# A helical minibinder against a DUF433 protein

The surface covered by the binder on this DUF433 domain-containing protein, from a Chloroflexota bacterium, had two parts: a largely hydrophobic helix face near the C-terminus, and a more polar patch formed by residues nearer the N-terminus. All structures and binding outcomes described here came from computation, not measurement.

Target sequence: MGGPTGHPYIIRNSRMHHGEPTIDGSSITVRTVIERTRLGDTPEQIVEAYPVLTLAQVHDALAYYYDHPGEIEEYIQENREALWRMKQQLDTVVIATLHP

Starting binder, 85 residues: SKRILKRLKKIRKKLKKLRKKAKKKAKKEGTPESRRLADAADRLAEKRRQLLTMVRRDPGVDEDAVEEIMDIMEKAIKIIRKKLQ

In silico complex, binder last:
């Protein structure tokens, strides 16, 4: 039994992170926990990086991902595309300044 | 992170000076190149603001990607500064 999301530490707030599932009491999204895990961080290392979090909260974010993998993968992809798009737009600015 | 935010503040200062110089030269010369350089400086300033917003809103942002973007901004600033001389 969990809270409103079915996960006691995971909330959604449309005014934060475009409604991304987020660890309650923090600004850390489930997506962020998953991305750090994929970079090789253990749950303990994630808590060290974000001391506001507990291990229970980190594991609940992982559990949320396993219940909602498609949702979280879409947020991961969208975040990566936003940064990639900014890089492309800056490359265009650089090219424009080099060529009359 | 505090390191990224500090670097973005330094880029803001460089862009403020660059935009002022580029706008002055564009107003004085009025050439297509001088206007293009002023437009480029303005676009860099907007992208810096967008990047700052992304970093502030997402503590888990990919810092390597952010560093790459800041490297490109500084490269562009350097190029524009040379062309304004």
């Amino acid at each position: 039994m969990g809270g409103p999301t079915g996960h006691p530490y995971i909330i959604r707030n449309s005014r934060m992170h475009h409604g991304e599932p987020t660890i309650d009491g923090s600004s850390i999204t489930v997506r962020t926990v998953i991305e750090r895990t994929r970079l090789g961080d253990t749950p303990e290392q994630i808590v060290e990086a974000y001391p506001v979090l507990t291990l229970a909260q980190v594991h609940d974010a992982l559990a949320y991902y396993y219940d909602h993998p498609g949702e979280i993968e879409e947020y991961i992809q969208e975040n990566r595309e936003a940064l990639w798009r900014m890089k492309q737009q800056l490359d265009t600015v650089v090219i424009a300044t080099l060529h009359p | 992170s505090k390191r990224i935010l500090k670097r973005l503040k330094k880029i803001r200062k460089k862009l403020k000076k660059l935009r002022k110089k580029a706008k002055k030269k564009a107003k004085k010369e009025g050439t297509p190149e001088s206007r293009r350089l002023a437009d480029a400086a303005d676009r860099l300033a907007e992208k810096r603001r967008q990047l700052l917003t992304m970093v502030r809103r997402d503590p888990g942002v990919d810092e390597d990607a952010v560093e790459e973007i800041m490297d490109i901004m500084e490269k562009a600033i350097k190029i524009i500064r040379k062309k304004l001389q």

The binder's second and third helices lay against the target helix, and the loop between them reached the polar patch. Each mutant was built on, and compared with, the best design so far, called the current lead. Mutations always refer to binder residues.

## The second helix and the loop

Lys47His, in the second helix, was predicted to be neutral. Histidine still rested against target Gln89 and Leu90 but lost lysine's hydrogen bond to Gln89, suggesting that this bond contributed little. The starting design remained the current lead.

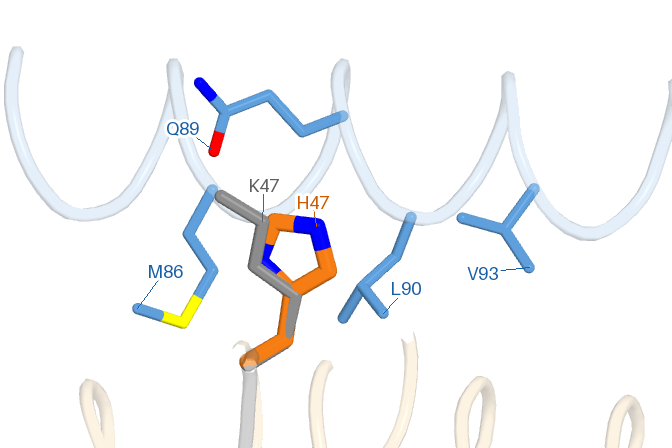
Lys47His near target Met86, Gln89, Leu90 and Val93, with the old side chain gray, the new one orange and target residues blue. Throughout, dashed lines are the polar contacts of just the one model drawn; the description keeps to bonds found in a majority of the models.

The mutant combining Arg57Leu, Asp58Met and Glu68Arg ranked far worse and was dropped. Previously, the backbone of binder Arg57 had hydrogen-bonded to target His17, while loop residue Asp58 and third-helix Glu68 formed salt bridges with target Arg31 and Lys87, respectively. The mutant could not be placed reliably. Removing acids that faced basic residues was a plausible cause, although no mutation was isolated.

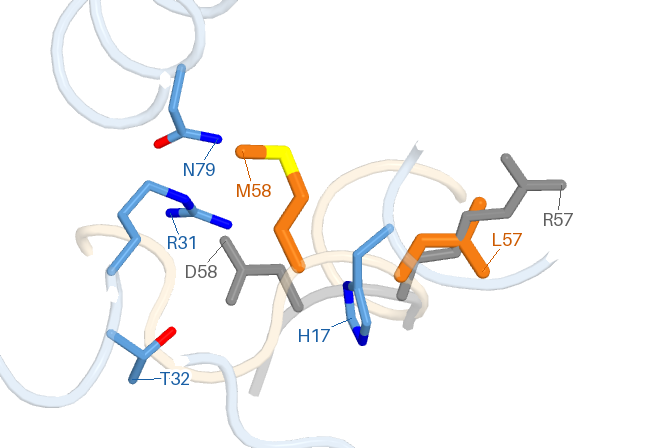
Asp58Met and Arg57Leu, laid onto the earlier pose, beside target His17, Arg31, Thr32 and Asn79.

Predicted affinity fell with Arg36Phe, Asp58Ser and Gly60Tyr, which were not kept. In the second helix, Phe36 lay against target Ala96 and Thr97 but lacked arginine's hydrogen bond to the Ala96 backbone. In the loop, Tyr60 reached the target's Glu35, Arg36 and Leu39, while Ser58 gave up the salt bridge to target Arg31 and the hydrogen bond to Thr32. The added aromatic packing apparently did not repay the losses.

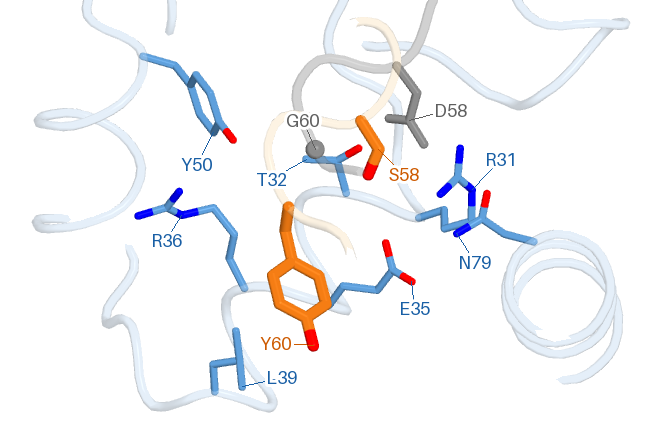
Gly60Tyr and Asp58Ser among target Arg31, Thr32, Glu35, Arg36 and Leu39.

Together, Arg36Tyr, Arg57Ser and Pro59Gly were predicted to be beneficial, and this mutant became the current lead. Tyr36 settled against target Thr97, and Ser57 preserved the backbone hydrogen bond to target His17. In the loop, Pro59 had contacted target Ser27, Ile28 and Tyr50; Gly59 instead bonded backbone to backbone with Ser27. Glycine has the amide hydrogen and flexibility that proline lacks, which may have helped, but the gain belonged to the combination.

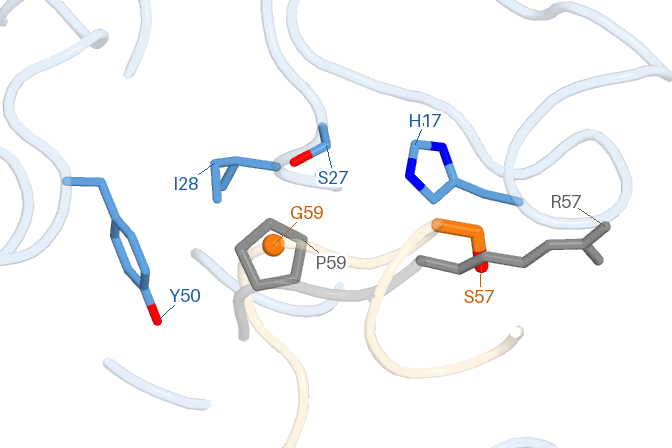
Pro59Gly and Arg57Ser beside target His17, Ser27, Ile28 and Tyr50.

Leu37Ile with Ser57Ala, at opposite ends of the second helix, left predicted affinity about the same and was not carried forward. Ile37 gained packing against target Thr97 as binder Tyr36 lost it. Ala57 still bonded to target His17, as expected for an interaction made by the main chain.

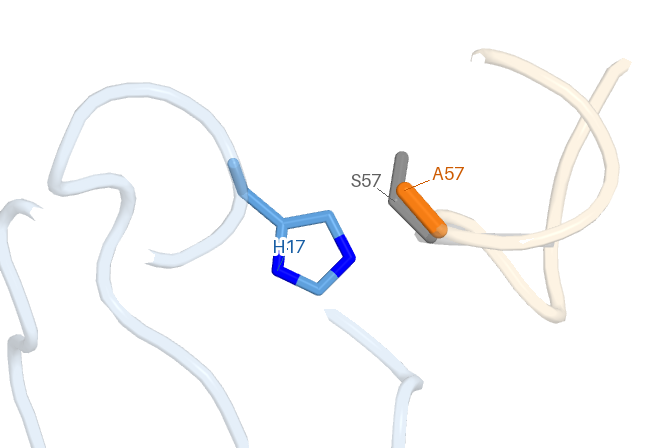
Ser57Ala next to target His17.

The Leu51Ile mutant was expected to be a weaker binder, so leucine stayed. Both side chains reached from the second helix to target Met86, and the contacts did not explain the difference. Isoleucine branches closer to the backbone, which may have suited the helix or the local packing less well.

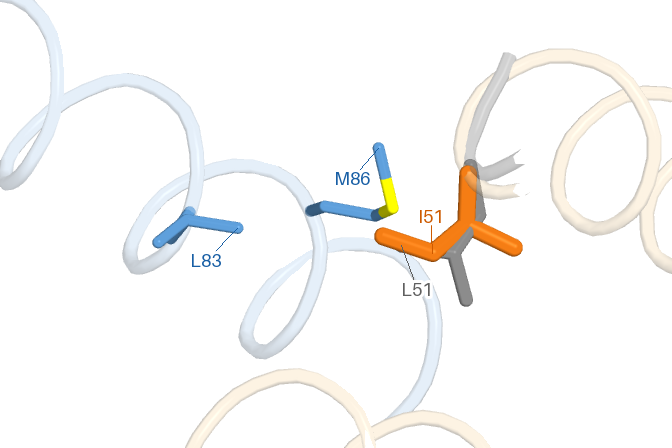
Leu51Ile facing target Leu83 and Met86.

Asp58Glu with Glu68Asp was predicted to be strongly deleterious and was discarded. Asp68 kept the salt bridge to target Lys87, but Glu58 lost the one to target Arg31, contacting Ile28 and Thr32 instead. Binder Gly59 also lost its hydrogen bonding to target Ser27. Since both charges were conserved, side-chain length seemed to matter, most likely in the loop, although the mutations were not separated.

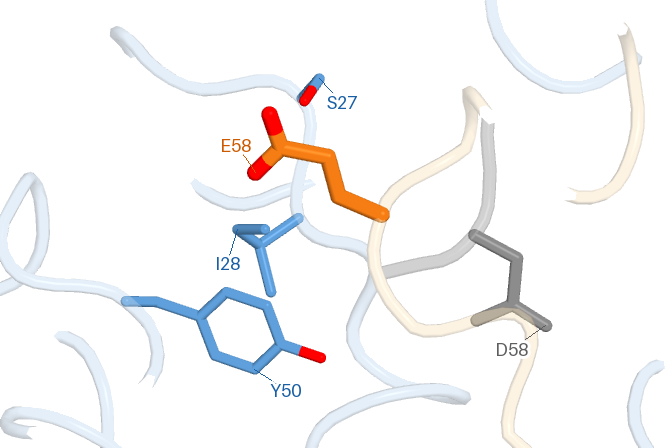
Asp58Glu near target Ser27, Ile28 and Tyr50, with the old binder laid onto the new pose.

## Along the target's C-terminal helix

With Arg43Glu, in the second helix, predicted affinity rose, and the mutant became the current lead. Arginine had only grazed target Val93, whereas glutamate packed against it. Binder Tyr36 also gained hydrogen bonds to target Thr97 and the Val93 backbone, and binder Ile72 reached target Asp91. Glu43 formed no salt bridge with the target, so the benefit may have come from a subtle reseating of the helices.

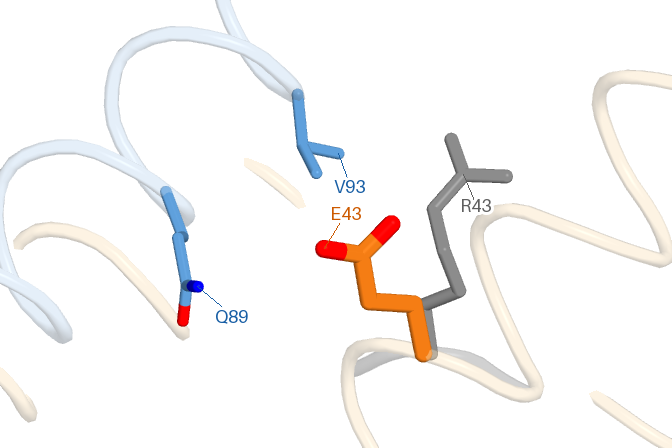
Arg43Glu alongside target Gln89 and Val93.

The combination of Glu43Lys, Met73Leu and Ile79Val was predicted to be advantageous and was adopted. In the third helix, Leu73 kept methionine's contact with target Leu90, and the smaller Val79 still met target Thr97 and Leu98. Lys43 made only marginal contact with target Val93, which binder Leu44 now covered. A better hydrophobic fit was possible, but these modest changes did not reveal which mutation mattered.

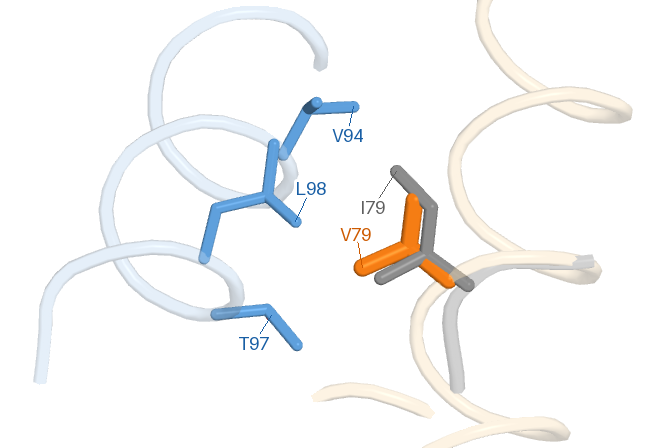
Ile79Val beside target Val94, Thr97 and Leu98.

A mutant carrying Leu51Phe, Gly60Lys and Ile72Lys ranked far worse, leaving the current lead unchanged. Phe51 still met target Met86, and Lys60 merely brushed target Tyr50. Lys72, in the third helix, kept isoleucine's packing and added a salt bridge to target Asp91. However, binder Gly59 lost its hydrogen bonding to target Ser27. Extra bulk at position 51 or the loss of glycine's flexibility at 60 might have displaced the loop.

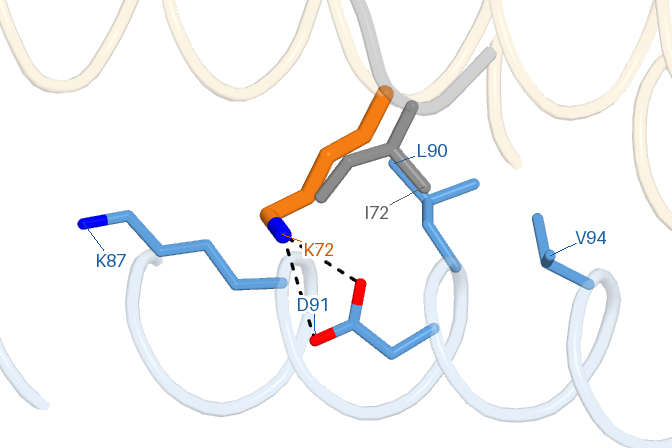
Ile72Lys among target Lys87, Leu90, Asp91 and Val94.

## The ends of the second helix

The reversion Ser57Arg was predicted to be neutral, and serine was retained. Like serine and alanine, arginine bonded to target His17 through its backbone. This suggested that the earlier gain involving Arg57Ser had owed more to Tyr36, Gly59 or both.

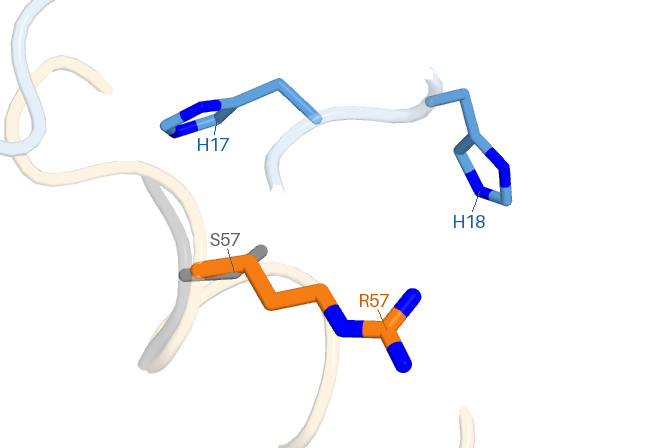
Ser57Arg near target His17 and His18.

Predicted affinity fell sharply with Tyr36Glu, which was rejected. Tyrosine had lain against target Ala96 and Thr97 while hydrogen-bonding to Thr97 and the Val93 backbone. Glutamate maintained no contact with the target. This single mutation pointed to Tyr36 as an anchor, probably because it combined a broad packing surface with a hydroxyl able to donate a hydrogen bond.

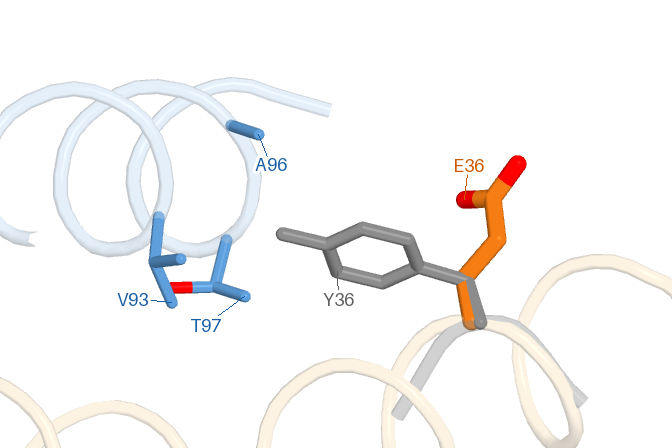
Tyr36Glu opposite target Val93, Ala96 and Thr97.

## The middle of the helical interface

Lys47Leu with Ile72Lys gave what was expected to be a stronger binder, which became the current lead. Leu47 surrendered the hydrogen bond to target Gln89 but kept the packing against Gln89 and Leu90, a suitable neighbor for a nonpolar side chain. Lys72 again lay along target Lys87 and Leu90 and paired with Asp91. Either mutation could have supplied the gain, but the result suggested that Phe51 or Lys60 had caused the earlier decline involving Lys72.

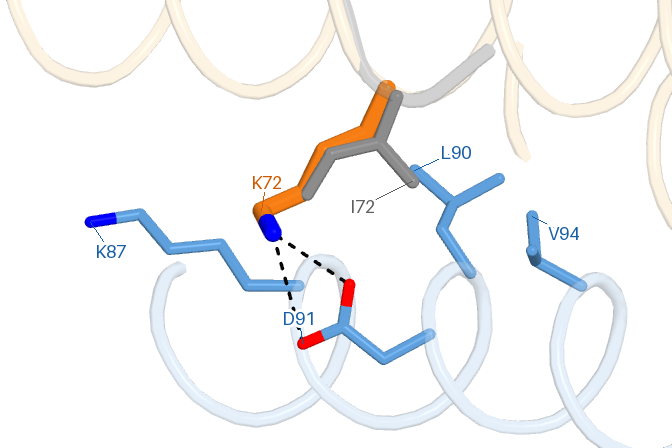
Ile72Lys with target Lys87, Leu90, Asp91 and Val94.

Ile69Pro with Lys72Asn, both in the third helix, was predicted to be severely damaging and was not kept. Ile69 had nestled among target Leu83, Met86 and Lys87, and Lys72 had supplied the salt bridge to target Asp91. No dependable binding arrangement emerged for the mutant. Proline probably disrupted the helix, while the short, neutral asparagine could not have formed that ion pair.

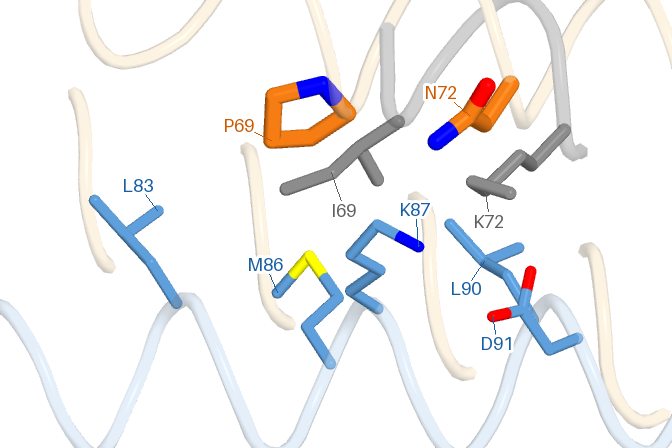
Lys72Asn and Ile69Pro near target Leu83, Met86, Lys87, Leu90 and Asp91.

Lys43Arg ranked about level with the current lead, so lysine stayed. Lysine had by now been resting on target Gln89, whereas arginine only skimmed Val93. Binder Leu47 and Lys75 gained contacts with target Met86 and Val94, respectively, without a clear net benefit.

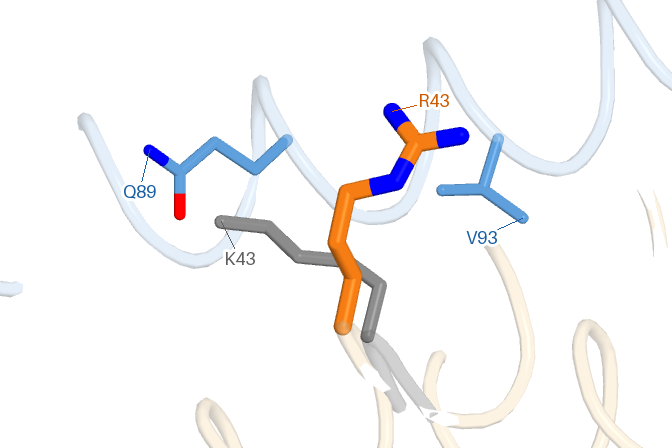
Lys43Arg beside target Gln89 and Val93.

The mutant with Leu51Lys, Ser57Asp and Lys83Tyr was expected to be a much weaker binder and was set aside. Positions 51 and 57 lost their respective contacts with target Met86 and His17. The binder adopted a different pose, in which its third-helix residue 83 met target Met86 instead of Thr97. Placing a charge at hydrophobic position 51 was a likely contributor, though it was not tested alone.

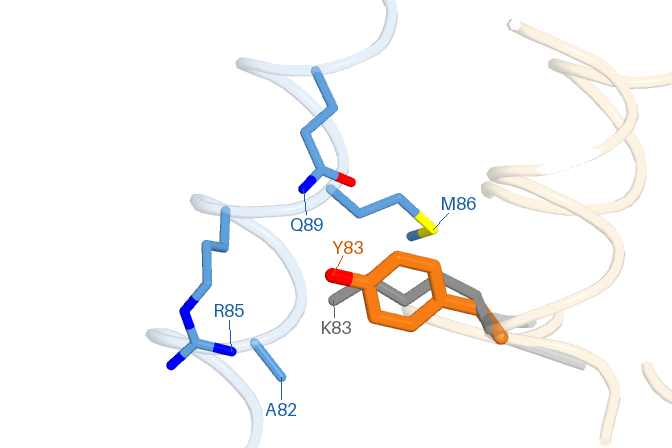
Lys83Tyr near target Ala82, Arg85, Met86 and Gln89, with the old binder laid onto the new pose.

## The interface as a whole

The best design was the lead established by Lys47Leu and Ile72Lys, and it ranked far better than the start. It also carried Arg36Tyr, Arg43Lys, Arg57Ser, Pro59Gly, Met73Leu and Ile79Val.

Final binder: SKRILKRLKKIRKKLKKLRKKAKKKAKKEGTPESRYLADAADKLAELRRQLLTMVRSDGGVDEDAVEEIMDKLEKAIKVIRKKLQ

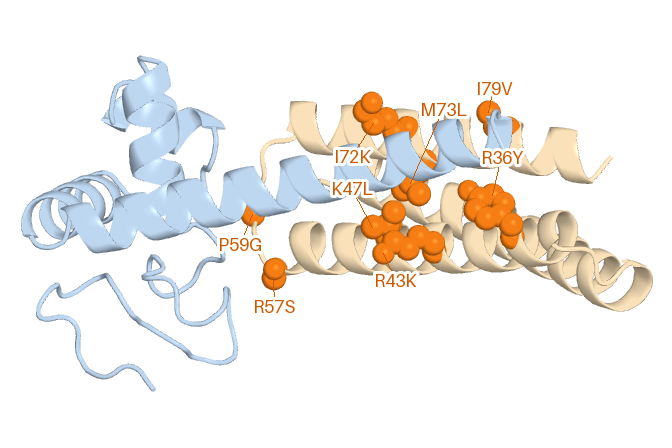
The final complex, with the target pale blue, the binder pale orange and side chains that differ from the start as orange spheres.

Against the target helix, the predictions favored an aliphatic binder face of Leu44, Leu47, Leu51, Met54, Ile69, Leu73 and Val79, with Tyr36 packing and hydrogen-bonding near target Thr97. They also favored designs with complementary charges beside that face: Glu68 for target Lys87 and Lys72 for target Asp91. At the polar patch, the preferred loop used Asp58 to pair with target Arg31 and Gly59 to meet the backbone of target Ser27. Binder positions 43 and 57 accepted several side chains.

The predictions disfavored glutamate in place of Tyr36, and designs that replaced Leu51, Asp58 or Gly60 or put proline in the third helix. Of these warnings, only those for positions 36 and 51 were supported by single mutations.